The binder covers a patch of the transcriptional regulator BolA from Holospora made up of one face of a helix, nearby loops and a short stretch of strand.

Target sequence: MNFTTDSSVTNVVWVHQQLIQAFPGALVTVTDTRKDDQHLSVHIITALFKDVSLIQRHRQVYSALQGETGYRVHALSLCTQTPEEAS

Starting minibinder: NLSEKEKLKRLLREAEAEMMIFLSYAQQVKKASPEQKEKAEKEALEVMKSMADSPSPPKEGIRFIRKLRRKNKKKLKKYKKLAKKLKKLKKKLQ

Backbone model:
């Protein structure tokens, strides 16, 4: 499967694509909180976070976004959970 | 060999990335129960200690970790103060 980083996609779509690629099977919800494609809220739920400390989860997510937070996307709010934590 | 300016820019970008990750983590911890906060802060301190012991840790990240150890594992407000101090140091190193 050939994924492209096409600049014509919204940042909502781009962030979602990067995270579903990096975390297979994850439930990823990306919300454009100000309708400007620059202030995004991300909620990611995956069993892959089991036994991963909260700070390492955030590191993994930021790594999956290739250092583009703060550049491509002005602000990103992030919540990471396992399915058990999400109830 | 990278120029001194380029080496400094690289270290600054790395320190800014580490700070953004930590601030993001702190926002999630802010909503957690007191017990979950304590656990998360203890884990974060251990991760940051291992980073500081690495062969080439970012200089600004080391300073950030040391301030976290000495002061506490506390509130987002204190992390914002540290971010301002990092920004001043970045400017001074230009």
């Amino acid at each position: 499967m050939n994924f492209t980083t096409d600049s014509s996609v919204t940042n909502v779509v781009w962030v979602h694509q990067q995270l579903i690629q990096a975390f297979p099977g994850a439930l990823v919800t990306v919300t454009d909180t100000r309708k400007d494609d620059q202030h995004l809220s991300v909620h990611i739920i995956t069993a892959l976070f089991k036994d991963v400390s909260l700070i390492q989860r955030h590191r993994q997510v930021y790594s999956a976004l290739q250092g583009e937070t703060g550049y491509r996307v002005h602000a990103l709010s992030l919540c990471t959970q396992t399915p058990e934590e999400a109830s | 060999n990278l120029s001194e300016k380029e080496k400094l820019k690289r270290l600054l970008r790395e320190a800014e990335a580490e700070m953004m990750i930590f601030l993001s983590y702190a926002q999630q911890v802010k909503k957690a129960s007191p017990e979950q906060k304590e656990k998360a802060e203890k884990e974060a301190l251990e991760v940051m200690k291992s980073m500081a012991d690495s062969p080439s840790p970012p200089k600004e990240g080391i300073r950030f970790i040391r301030k976290l150890r000495r002061k506490n594992k506390k509130k987002l407000k204190k992390y914002k103060k540290l971010a301002k101090k990092l920004k001043k140091l970045k400017k001074k190193l230009q």

All structures and outcomes here come from computer prediction rather than measurement, and real binding may differ. Each mutant is built on, and compared with, the best design so far. Swaps always name binder residues.

## Mutant 1

Problem: In helix 1, I21 packs against target H58, R59 and Y62, while Y25 contacts target L54, I55 and H58. Do I21F and Y25A help or harm predicted binding?

Solution: They harm it greatly, and no reliable pose emerges. Phenylalanine may crowd the target helix, while alanine gives up a broad packing surface.

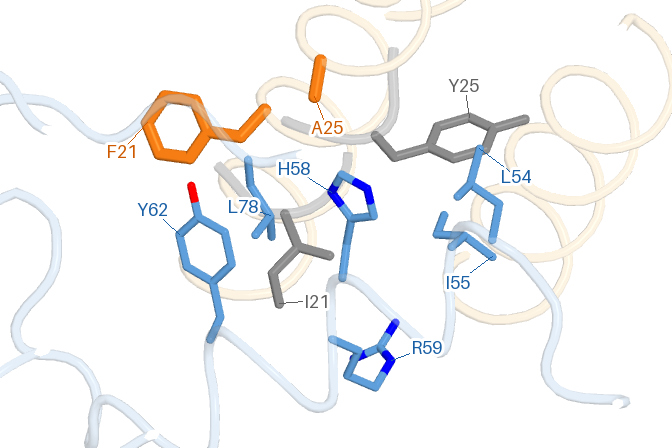
I21F and Y25A overlaid on the earlier pose near target L54, I55, H58 and Y62, with old side chains gray, new ones orange and target residues blue. Each close-up shows one of several predicted models, with close polar atoms joined by dashes; the text counts only contacts that most of the models share.

## Mutant 2

Problem: F22 rests on target I55, beside Y25. Q28 hydrogen-bonds to target H58 and T80, and E38 has no steady partner. Should F22L, Y25F, Q28E and E38D strengthen, weaken or preserve binding?

Solution: Weaken it, by this estimate, with placement uncertain. One suspect is Q28E, since glutamate lacks glutamine's hydrogen-bond donor.

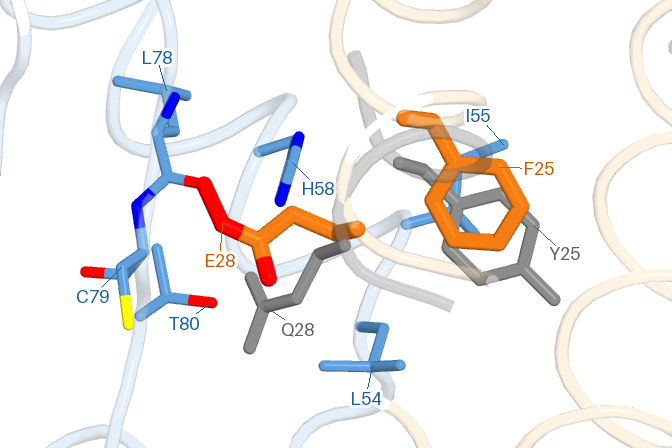
Q28E and Y25F near target L54, H58 and T80.

## Mutant 3

Problem: E16 grazes target Y71, and I21 sits against the target helix. Would E16T and I21L tighten or loosen the modelled grip?

Solution: Loosen it, leaving no dependable pose. Leucine branches farther from the backbone than isoleucine and may fit poorly, though E16T could also contribute.

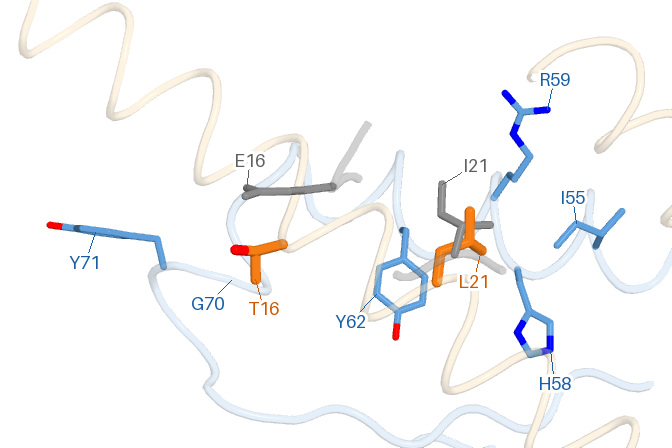
I21L and E16T near target H58, R59, Y62 and Y71.

## Mutant 4

Problem: I21 meets target H58, R59 and Y62, and V47 in helix 2 meets target I55 and Q56. How do I21V and V47E affect recognition?

Solution: Predicted recognition improves, and both swaps are kept. The smaller V21 retains the same partners, while E47 hydrogen-bonds to target S53. Binder E16 and K90 now engage target Y71, and F22 leaves target I55. A snugger fit or the new polar bonds could explain the gain.

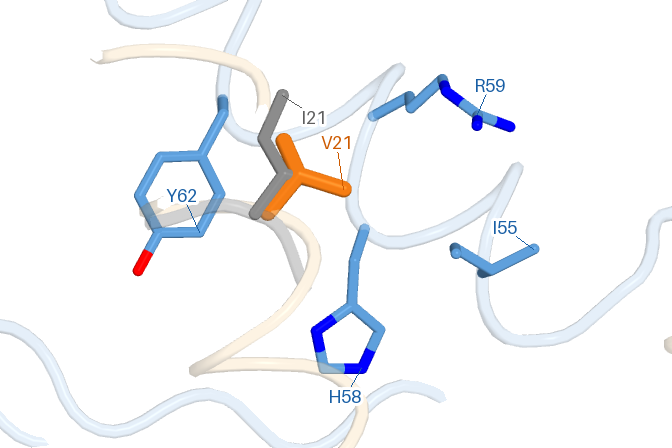
I21V beside target H58, R59 and Y62.

## Mutant 5

Problem: E16 hydrogen-bonds to target Y71, and E47 to target S53. Is the E16I, E47V mutant an improvement or a regression?

Solution: A large predicted regression. I16 has no steady contact, though V47 packs on target I55, Q56 and R59, and F22 returns to target I55. This packing apparently cannot replace the lost hydrogen bonds.

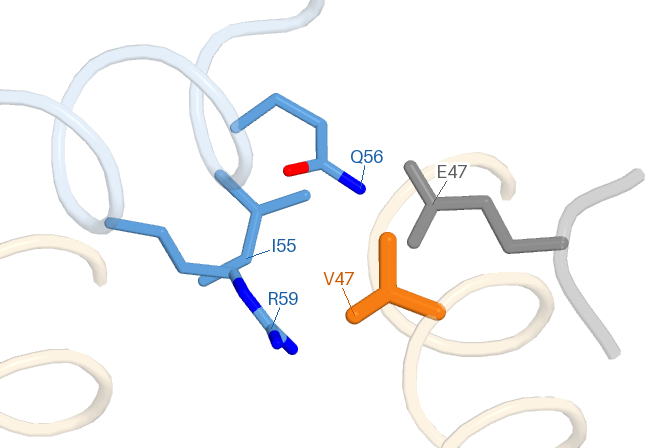
E47V near target I55, Q56 and R59, with the old binder overlaid on the new pose.

## Mutant 6

Problem: M20 lies on target Y62 and T69. S24 and Q28 both hydrogen-bond to target H58, and E43 bonds to the backbone of target L54. Do M20V, S24D, Q28Y and E43D help or harm?

Solution: They harm predicted binding badly, and the pose becomes uncertain. Changing both hydrogen-bond partners of target H58 is a plausible cause.

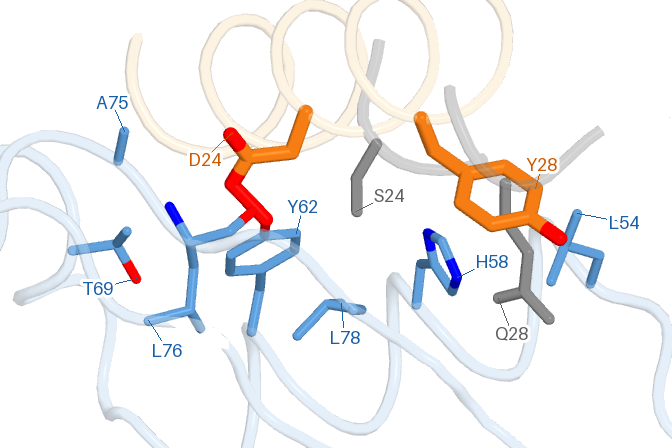
Q28Y and S24D near target L54, H58 and Y62.

## Mutant 7

Problem: N1 has no steady contact, M20 covers target Y62 and T69, and V29 brushes target L54. What is the best estimate for binding with N1S, M20F and V29A?

Solution: It is predicted to weaken. F20 additionally reaches target G70 and A29 still brushes target L54, but E43 loses its bond to that residue's backbone. These small shifts do not clearly explain the decline.

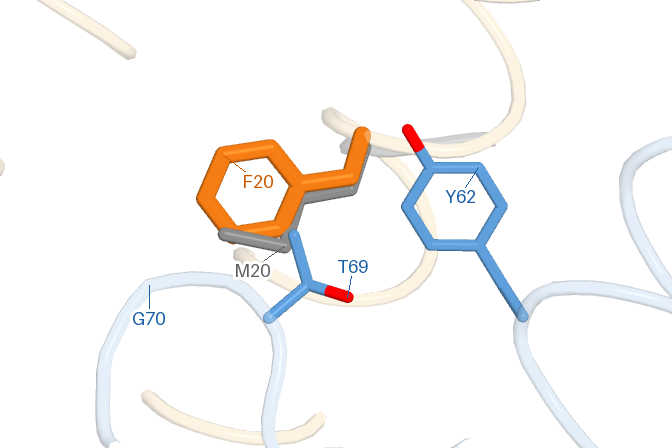
M20F beside target Y62, T69 and G70.

## Mutant 8

Problem: Q28 bonds to target H58 and T80, V29 and A40 skim target L54, and E47 bonds to target S53. Would Q28M, V29I, A40K and E47V tighten or loosen the grip?

Solution: Loosen it sharply in the model, which finds no convincing placement. Methionine and valine probably cost the polar links at 28 and 47.

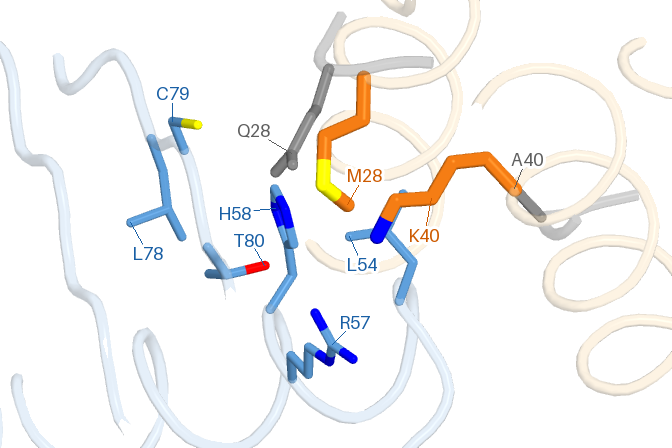
Q28M and A40K overlaid on the earlier pose near target L54, H58 and T80.

## Mutant 9

Problem: S24 and Q28 share target H58, K39 forms a salt bridge with target E85, and E43 contacts target S53 and L54. What happens to recognition with S24D, Q28N, K39R and E43A?

Solution: Predicted recognition suffers severely, with no trustworthy pose. Asparagine keeps the amide but may be too short to span target H58 and T80, and aspartate may introduce a poorly accommodated charge.

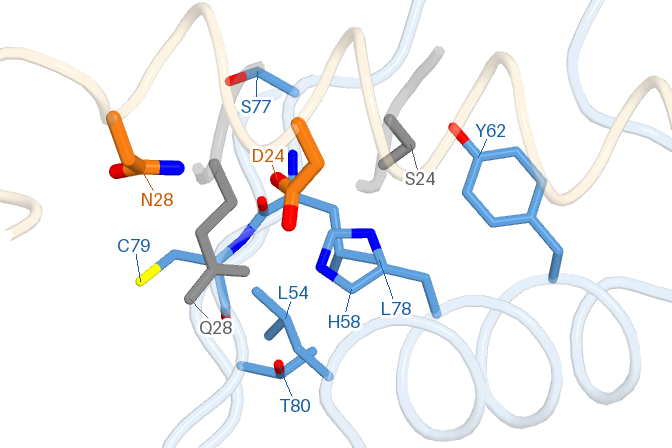
Q28N and S24D overlaid on the earlier pose near target H58, Y62 and T80.

## Mutant 10

Problem: E43 bonds to the backbone of target L54. In helix 3, K90 bonds to target Y71, while K87 has no steady partner. Are E43N, K87E and K90L an improvement or a regression?

Solution: A large predicted regression, with placement unresolved. Hydrogen bonds at opposite ends of the site may be lost together.

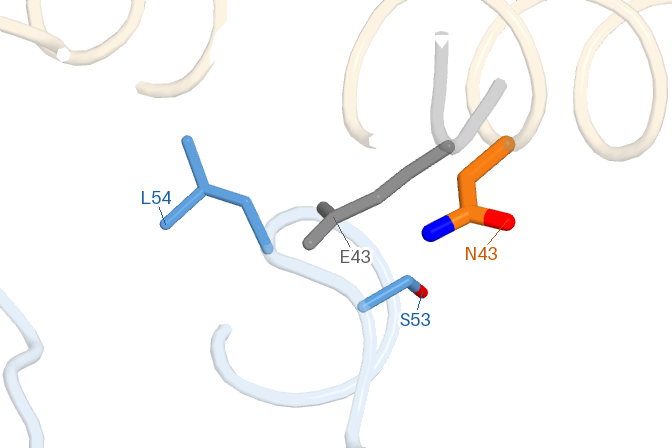
E43N overlaid on the earlier pose near target S53 and L54.

## Mutant 11

Problem: Y25 covers target L54 and I55, Q28 bridges target H58 and T80, and E47 bonds to target S53. Do Y25A, Q28R and E47M help or harm?

Solution: The predicted harm is large, and no firm pose remains. Losing the ring, inserting a long cation and removing a carboxylate could each be responsible.

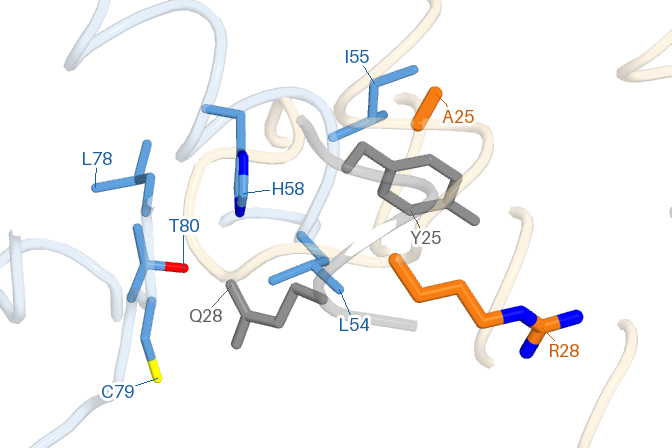
Q28R and Y25A overlaid on the earlier pose near target L54, I55, H58 and T80.

## Mutant 12

Problem: E16 bonds to target Y71, M20 and S24 lean on target Y62, and E43 rests on target S53. Should E16K, M20L, S24L and E43D strengthen, weaken or preserve binding?

Solution: Weaken it greatly, by this estimate, leaving the pose in doubt. Leucine at 24 cannot make serine's bond to target H58 and may be too bulky, though no swap is tested alone.

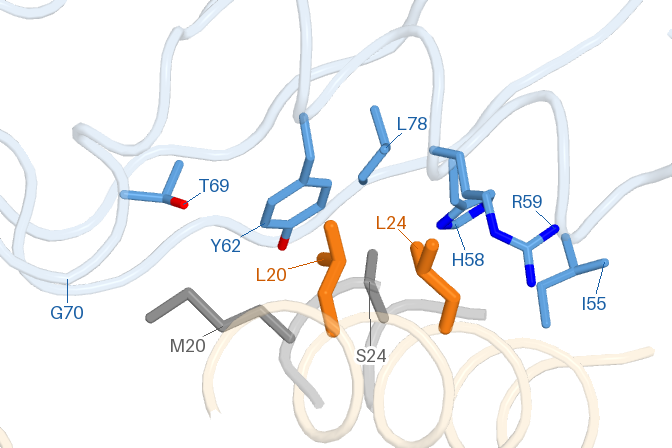
M20L and S24L overlaid on the earlier pose near target H58, Y62 and T69.

## Mutant 13

Problem: A17 and K92 make no steady contact, and M20 packs on target Y62 and T69. Would A17Q, M20F and K92L tighten or loosen the grip?

Solution: Tighten it, in the prediction, and all three carry forward. Q17 packs on target G67 and hydrogen-bonds to the backbone of target T69. F20 adds target G70, E16 packs on target Y71, and L92 makes no steady contact. Since M20F also appears in the weaker mutant 7, glutamine's reach into the loop is the likelier explanation.

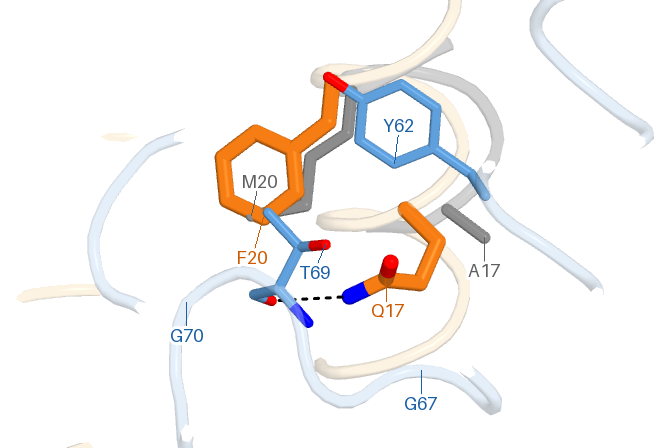
M20F and A17Q beside target Y62, G67, T69 and G70.

## Mutant 14

Problem: Q28 bonds to target H58 and T80, while A40 and E43 both contact target L54. How do Q28T, A40N and E43Y affect recognition?

Solution: Predicted recognition suffers greatly. T28 only grazes target H58 and L78, and N40 has no steady contact. Y43 bonds to target R57, but E47 loses target S53. Threonine seems too short to stand in for glutamine.

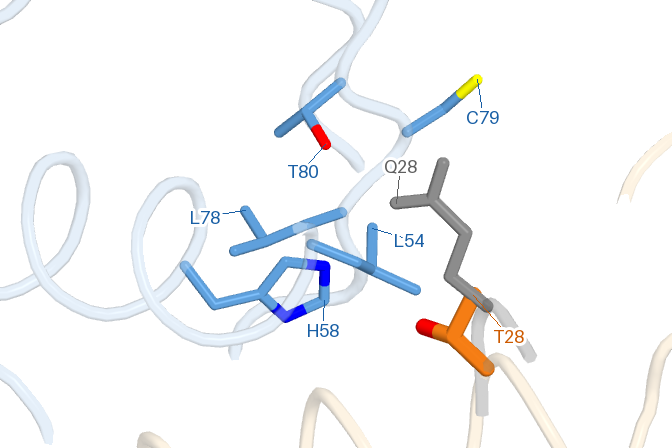
Q28T near target H58, L78 and T80.

## Mutant 15

Problem: Y25 packs on target L54 and I55, and its backbone bonds to target H58. K74 has no steady partner. Are Y25F and K74A an improvement or a regression?

Solution: Neither; the mutant is predicted to perform on par and is not adopted. F25 keeps tyrosine's contacts, suggesting that the hydroxyl is dispensable. E43 loses its bond to target L54 without evident cost.

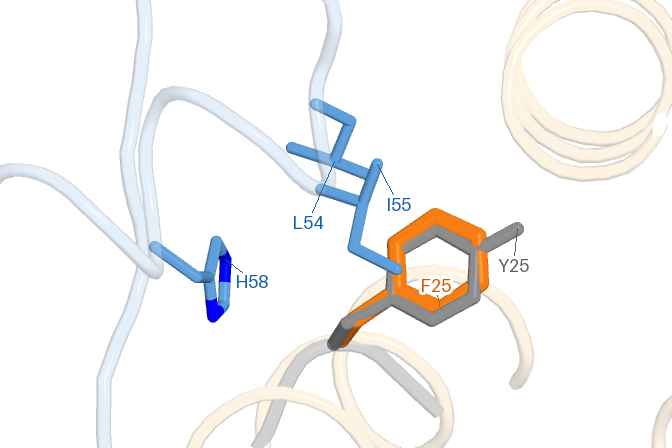
Y25F beside target L54, I55 and H58.

## Mutant 16

Problem: E18 now lacks a steady contact, F20 covers target Y62, T69 and G70, and V29 and A40 border target L54. Do E18S, F20L, V29N and A40Q help or harm?

Solution: They help predicted binding, and all are kept. L20 retains target Y62 and T69, and S24 gains packing on target H58. S18, N29 and Q40 have much the same contacts as their predecessors. E16 loses its packing on target Y71, and E43 its bond to target L54. Leucine may let the helix settle closer, but the contacts give no clear explanation.

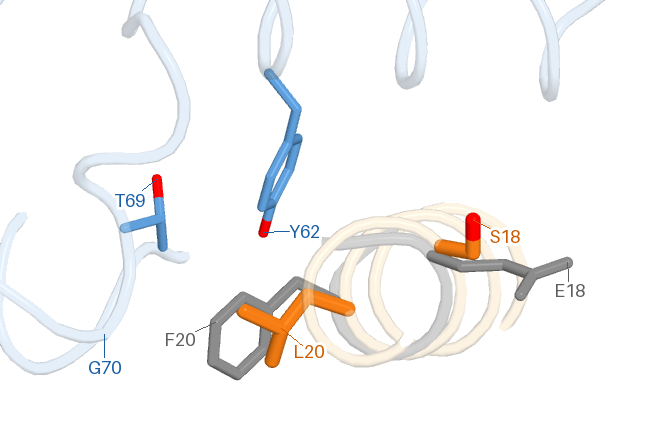
F20L and E18S, shown with target Y62, T69 and G70.

## Mutant 17

Problem: E16 bonds to target Y71, V21 sits against the target helix, and K30 has no steady partner. E47 bonds to target S53 and forms a salt bridge with target R59. Should E16L, V21I, K30E and E47V strengthen, weaken or preserve binding?

Solution: Weaken it greatly, by this estimate, with no reliable pose. As in mutant 5, replacing both glutamates with hydrophobic residues probably removes useful polar bonds.

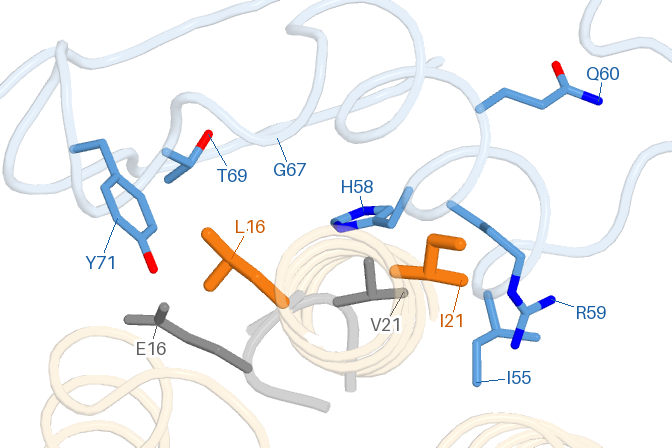
V21I and E16L overlaid on the earlier pose near target H58, R59 and Y71.

## The resulting design

Mutant 16 is the best overall, with a confidently modelled interface and far better predicted binding than the start. It carries A17Q, E18S, M20L, I21V, V29N, A40Q, V47E and K92L.

Final sequence: NLSEKEKLKRLLREAEQSMLVFLSYAQQNKKASPEQKEKQEKEALEEMKSMADSPSPPKEGIRFIRKLRRKNKKKLKKYKKLAKKLKKLKKLLQ

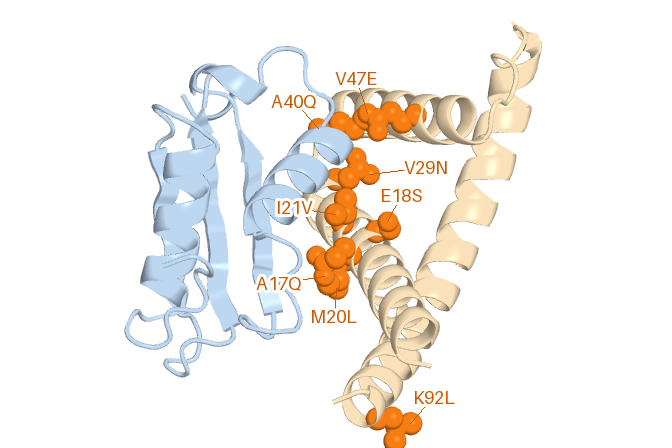
The final complex, with the target pale blue, the binder pale orange and side chains that differ from the start as orange spheres.

The predictions favor a binder whose first helix lays hydrophobic side chains along the target helix: leucine at 20 on target Y62 and T69, a compact valine at 21 against target H58, R59 and Y62, and an aromatic ring at 25 over target L54 and I55.

Around that core they favor polar groups with the right reach. Binder S24 and Q28 hold target H58, with Q28 also bonding to target T80. Binder E47 pairs with target S53 and R59, and E43 rests on target S53. Binder R13, E16, Q17 and K90 engage the target loop from G67 to Y71.

Mutants that replace Q28, S24 or E43, put leucine or phenylalanine at 21, cut position 25 to alanine, or make 16 or 47 hydrophobic all fare worse in the model. Those swaps always come with others, so they are changes to avoid on circumstantial evidence.